Student: What are the two sequences?

The target, a carboxymuconolactone decarboxylase family protein from Clostridium: MKSHDNMLNYYKEELKWNPPFADVLSKYSPKGLEGYLTMRESVEEGHLPKKTRELIFTILDSLDDEVTGAKAHAVAAIEAGLTMEELVEAFMIVTMVKGINVLCKSGIEAINAAESRYKEMSTVTESSK

The starting binder: GLSEEEIEELIELLGDILAFAVKNGDEELAEKVVEIALENLDAKEAIRMFGRAYQQAEDRDERKEVLKYLSKAADKYAAEKGDYELYRIAAMLF

And where do they meet?

Tutor: On a mostly helical surface. Binder helix 3 and the tail gather around target Trp17, helix 4 crosses target Thr68 and Lys71, and helix 5 reaches target Tyr11, Ala72 and Val75. All structures here are computed, and each effect comes from a prediction model's interface score rather than a measurement.

Student: What does the first candidate, binder Ala43 to Ser, do?

Tutor: It ties with the start, which remains the working design. Neither side chain at this helix 3 position keeps steady contact with the target.

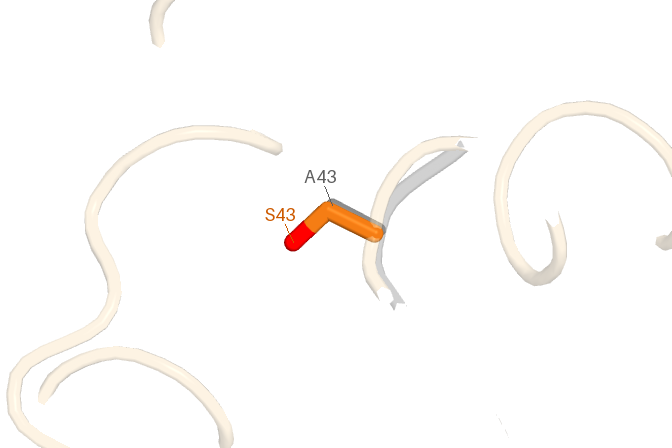
Ala43 to Ser, with the old side chain gray and the new orange; target residues, blue in other close-ups, are too distant to appear. Dashes in these pictures mark polar contacts in a single prediction; the description keeps to bonds found in a majority of the models.

Student: And Leu67 to Val, Ser71 to Arg and Tyr87 to Phe together?

Tutor: That candidate is far inferior by the score, with no reliable pose. Originally, binder Leu67 touches target Trp17, Ser71 hydrogen-bonds to target Lys71, and Tyr87 covers target Ala72 and Val75. Arginine near that lysine might be repelled, but no substitution is isolated.

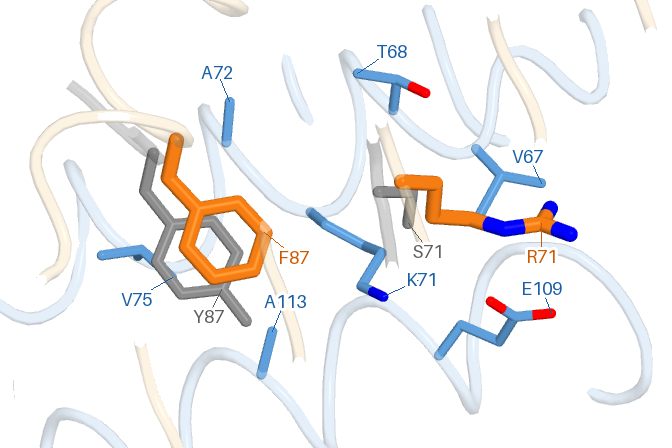
Tyr87 to Phe and Ser71 to Arg, near target Thr68, Lys71, Ala72 and Val75.

Student: What about Lys44 to Met, Tyr87 to Glu and Met92 to Ile?

Tutor: Also far inferior, and the model cannot place the binder confidently. The substitutions remove Lys44's salt bridge to target Glu14, reshape the residue against target Tyr10, and put a charge where Tyr87 covers a largely nonpolar patch. Any could contribute.

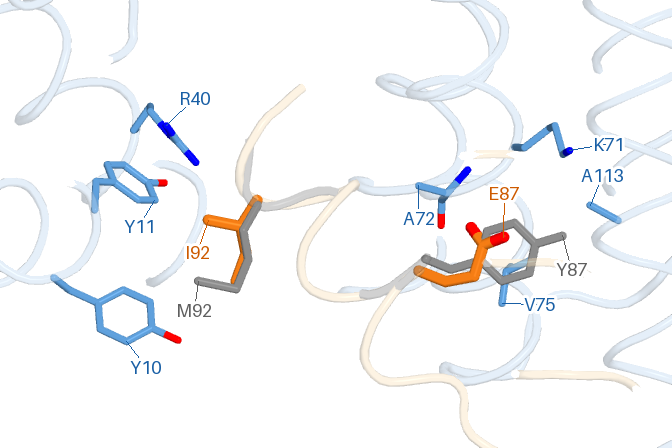
Tyr87 to Glu and Met92 to Ile, with target Tyr10, Tyr11, Ala72 and Val75.

Student: Gly51 to Tyr, in helix 3?

Tutor: The score is essentially unchanged. Glycine only grazes target Trp17, whereas tyrosine lies against target Lys16, Trp17 and Asn18 and hydrogen-bonds to Asn18's backbone. Added contact does not always pay, and glycine stays.

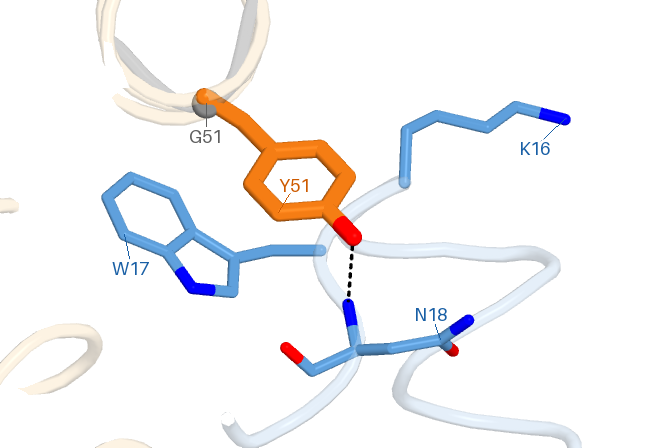
Gly51 to Tyr beside target Lys16, Trp17 and Asn18.

Student: How do Asp75 to Asn and Leu93 to Glu fare?

Tutor: By the score, the pair is far inferior, and no dependable pose emerges. Binder Asp75 loses the charge that pairs with target Lys71, while position 93 brings a charge to leucine's hydrophobic site among target Tyr11, Leu15 and Trp17. Both are plausible costs.

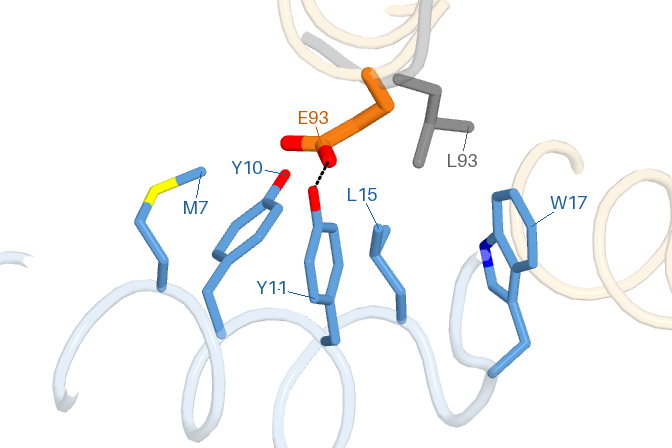
Leu93 to Glu near target Tyr11, Leu15 and Trp17.

Student: Suppose Ile47 to Leu comes with Met92 to Leu.

Tutor: They come out about level, so neither is kept. Binder Leu47 adds target Leu15 to the existing Trp17 contact, and Leu92 repeats methionine's contacts with target Tyr10 and Tyr11. Similar nonpolar side chains seem to do similar work.

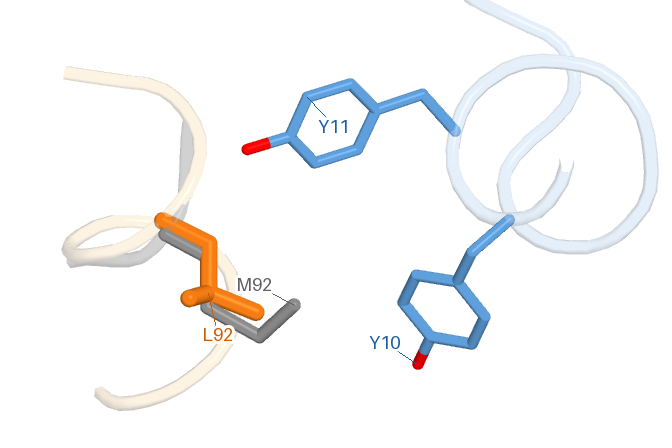
Met92 to Leu beside target Tyr10 and Tyr11.

Student: And Tyr54 to Gln?

Tutor: No real difference. Glutamine still rests against target Trp17, suggesting that this helix 3 contact does not require a ring. The start remains the working design.

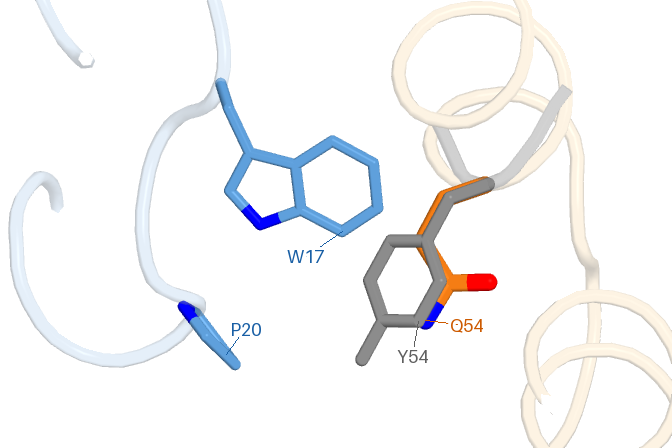
Tyr54 to Gln near target Trp17 and Pro20.

Student: What happens with Ile47 to Phe, Tyr87 to Phe and Ile89 to Leu?

Tutor: This candidate is superior by the score and becomes the working design. Binder Phe47 spans target Tyr11, Leu15 and Trp17, where isoleucine reaches only Trp17. Phe87 keeps tyrosine's contacts, and Leu89 adds a backbone hydrogen bond to target Tyr11, while Met92 loses its own. Fuller hydrophobic packing may explain the gain, though credit belongs to the trio.

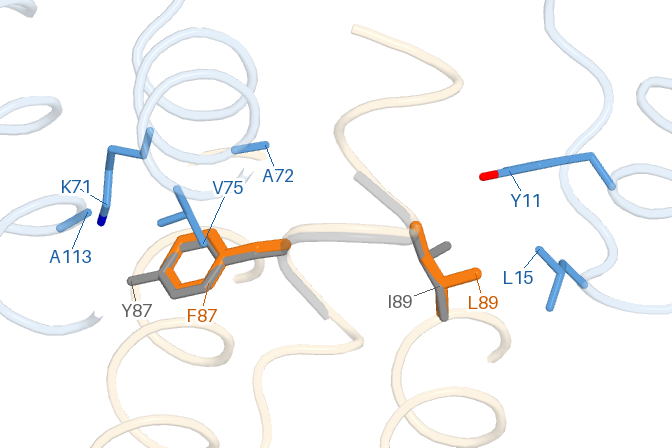
Tyr87 to Phe and Ile89 to Leu, with target Tyr11, Leu15, Ala72 and Val75.

Student: From there, Lys44 to Ile?

Tutor: It scores about the same and is not adopted. The salt bridge to target Glu14 disappears, and isoleucine only brushes target Tyr10 and Leu15, so that charge pair looks dispensable.

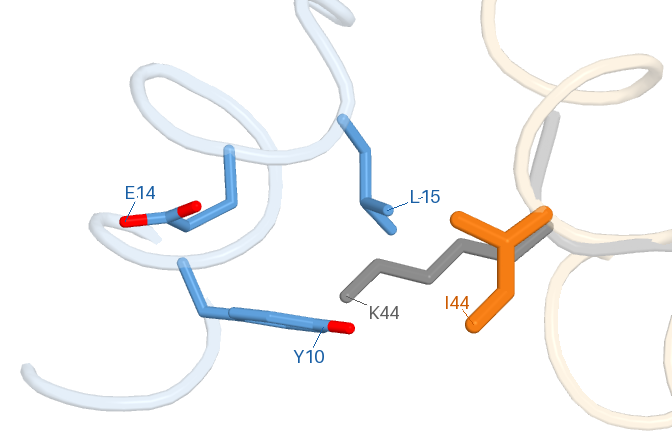
Lys44 to Ile near target Tyr10, Glu14 and Leu15.

Student: Phe47 to Leu with Ala91 to Gly?

Tutor: The score rates that inferior. Binder Leu47 no longer reaches target Tyr11, and Gly91 gives up packing against target Ala72 and His73. Both remove nonpolar surface, and glycine may also loosen helix 5.

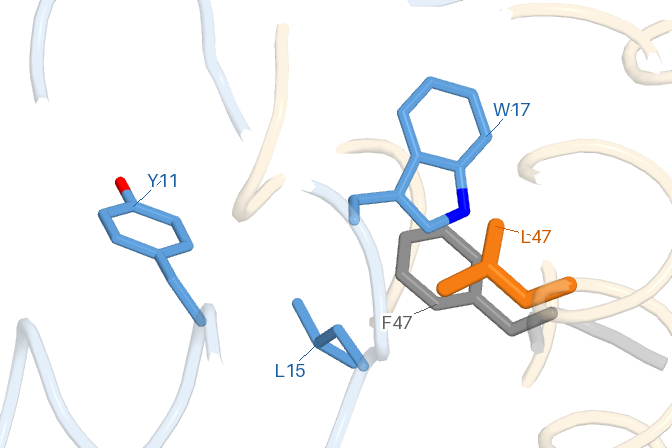
Phe47 to Leu beside target Tyr11, Leu15 and Trp17.

Student: What if Phe47 to Ile and Phe87 to Tyr restore those starting residues?

Tutor: The result is inferior to the working design. Binder Ile47 hardly meets target Leu15 and Trp17, while Tyr87 touches the same residues as phenylalanine. That points toward position 47 without proving it, and shows that Leu89 alone does not preserve the gain.

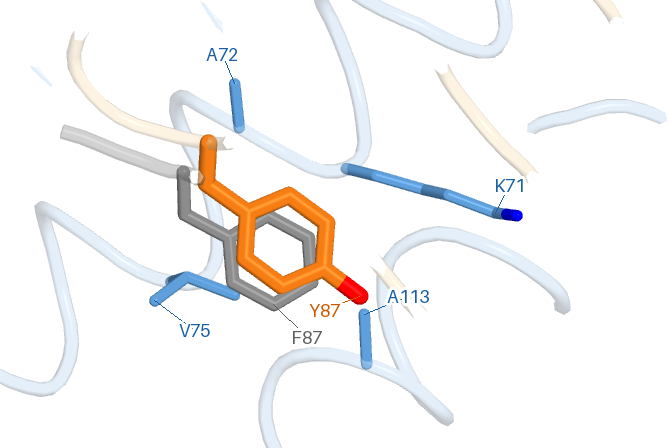
Phe87 to Tyr against target Lys71, Ala72, Val75 and Ala113.

Student: Does Arg60 to Glu, in helix 4, matter?

Tutor: The score hardly moves. Neither residue engages the target steadily, which probably explains why reversing the charge is tolerated. Arginine stays.

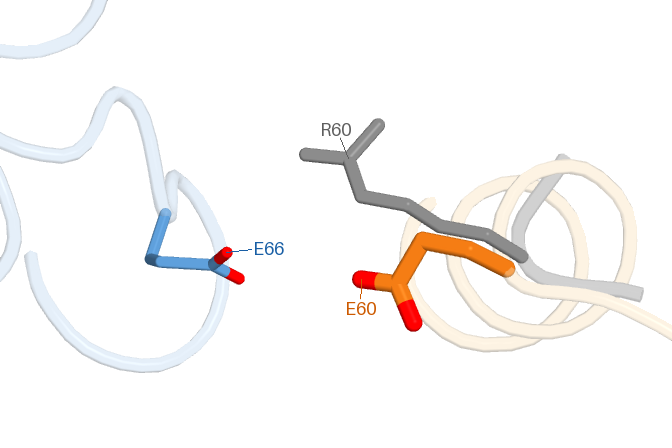
Arg60 to Glu, with target Glu66.

Student: And Met92 to Tyr?

Tutor: Superior by the score, so it enters the working design. Methionine at this end of helix 5 now touches target Met7 and Tyr11. Tyrosine keeps both, along with a backbone hydrogen bond to target Arg40, and adds packing against target Leu8 and Arg40. The broad ring seems to fill this site better, despite some lost contacts at binder Phe47 and Ala91.

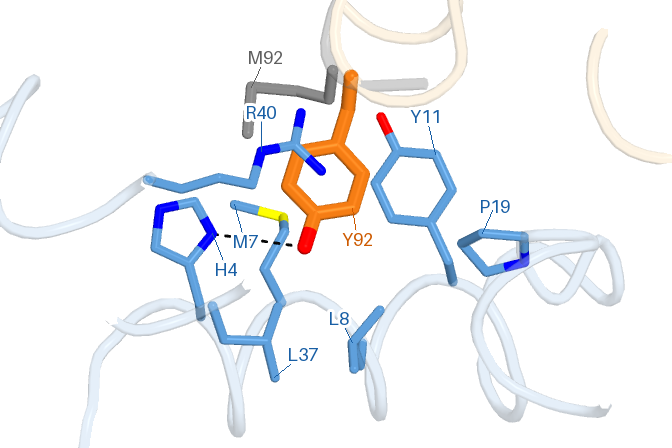
Met92 to Tyr among target His4, Met7, Leu8, Tyr11 and Arg40.

Student: How about Lys64 to Arg plus Leu93 to Pro?

Tutor: The pair proves superior, and both carry forward. Binder Arg64 just reaches target Asp65, where lysine has no steady contact. Pro93 keeps target Tyr11 and Pro19 but loses Trp17. Proline might steady the tail, and arginine suits an acidic loop, but these contacts do not clearly explain the gain.

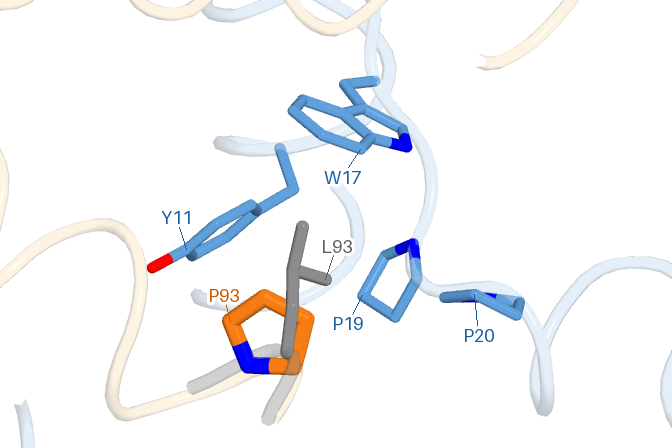
Leu93 to Pro near target Tyr11, Trp17, Pro19 and Pro20.

Student: Ala90 to Ile, in helix 5?

Tutor: By the score it is superior, and the working design takes it. Alanine scarcely reaches target Thr68 and Ala72, while isoleucine sits against both. The larger nonpolar side chain probably fills a gap beside these small residues.

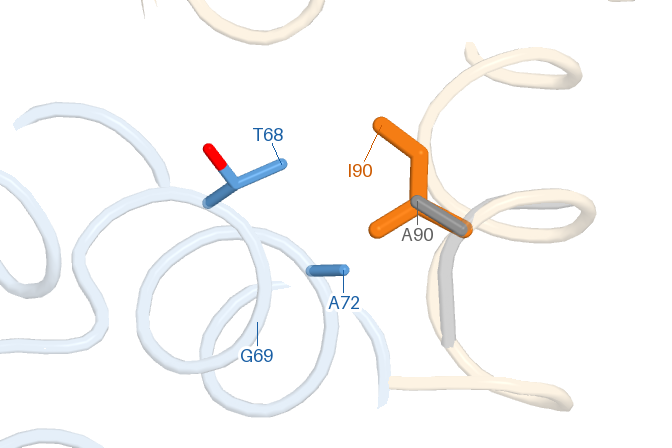
Ala90 to Ile against target Thr68, Gly69 and Ala72.

Student: What does Phe47 to Tyr do?

Tutor: It is far inferior. The ring keeps target Leu15 and Trp17 but loses Tyr11. Elsewhere, binder Leu89 loses its hydrogen bond to that tyrosine, and binder Tyr84 loses its bonds to target Ser116. The added hydroxyl may fit poorly in this hydrophobic cluster and shift the binder.

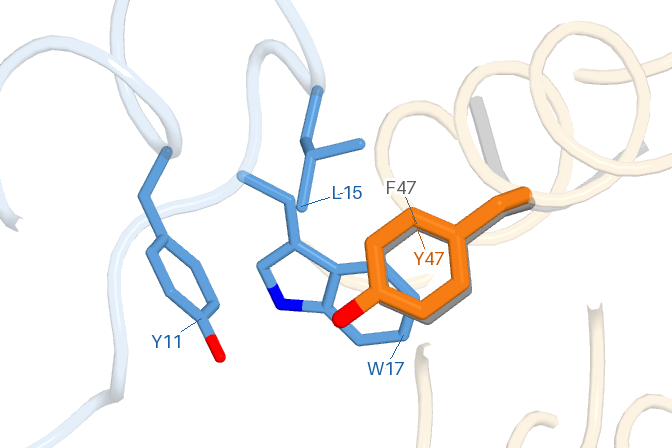
Phe47 to Tyr beside target Tyr11, Leu15 and Trp17.

Student: And Phe87 to Pro?

Tutor: That candidate, too, is far inferior by the score. Proline retains target Ala72 and Val75 but misses Lys71 and Ala113, and binder Leu70 loses target Thr68. It covers less surface than either aromatic residue and may distort helix 5.

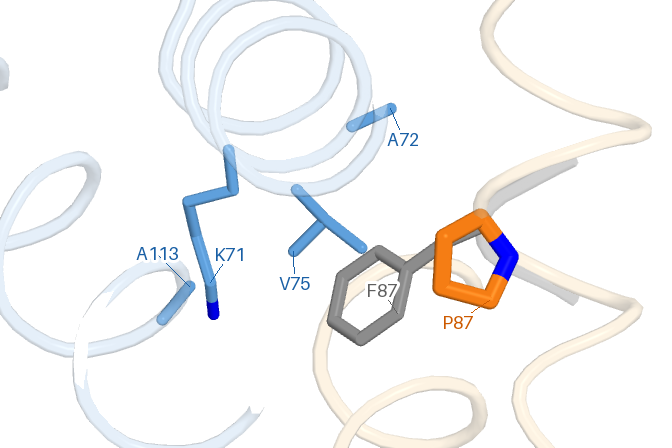
Phe87 to Pro near target Lys71, Ala72, Val75 and Ala113.

Student: Which design is best overall?

Tutor: The one carrying Phe47, Arg64, Phe87, Leu89, Ile90, Tyr92 and Pro93. It is far superior to the start by the score, with a confidently predicted interface.

Its sequence: GLSEEEIEELIELLGDILAFAVKNGDEELAEKVVEIALENLDAKEAFRMFGRAYQQAEDRDERREVLKYLSKAADKYAAEKGDYELFRLIAYPF

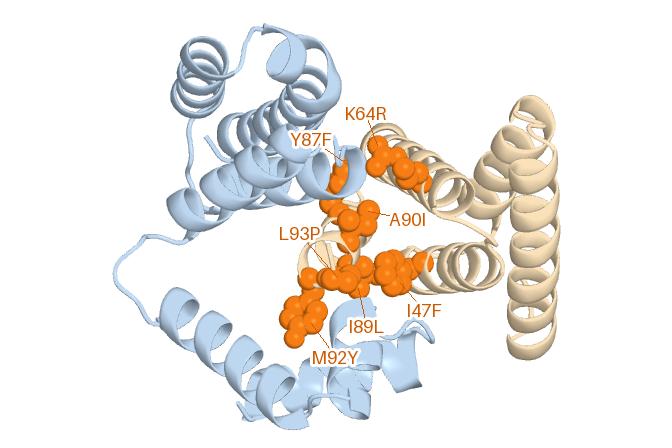
The final complex, with the target pale blue, the binder pale orange and the substituted side chains as orange spheres.

Student: So what does this target want from a binder?

Tutor: The predictions favor well-fitted nonpolar and aromatic side chains. On the binder, that means phenylalanine at 47 against target Tyr11, Leu15 and Trp17; an aromatic ring at 87 over target Lys71, Ala72, Val75 and Ala113; isoleucine at 90 against target Thr68 and Ala72; and tyrosine at 92 among target Met7, Leu8, Tyr11 and Arg40. Arg64 and Pro93 are supported only as a pair, and Leu89 only within its trio.

Around these, the final model pairs binder Arg64, Asp75 and Arg88 with target Glu66, Lys71 and Glu79, respectively, though none of those bridges is tested alone. Binder positions 43, 44, 51, 54 and 60 tolerate the substitutions tried.

The predictions argue most clearly against tyrosine at 47 and proline at 87. Smaller residues at 47, glycine at 91, arginine at 71, glutamate at 87 or 93, and loss of the charge at 75 also look risky, with the caution that each comes with other substitutions.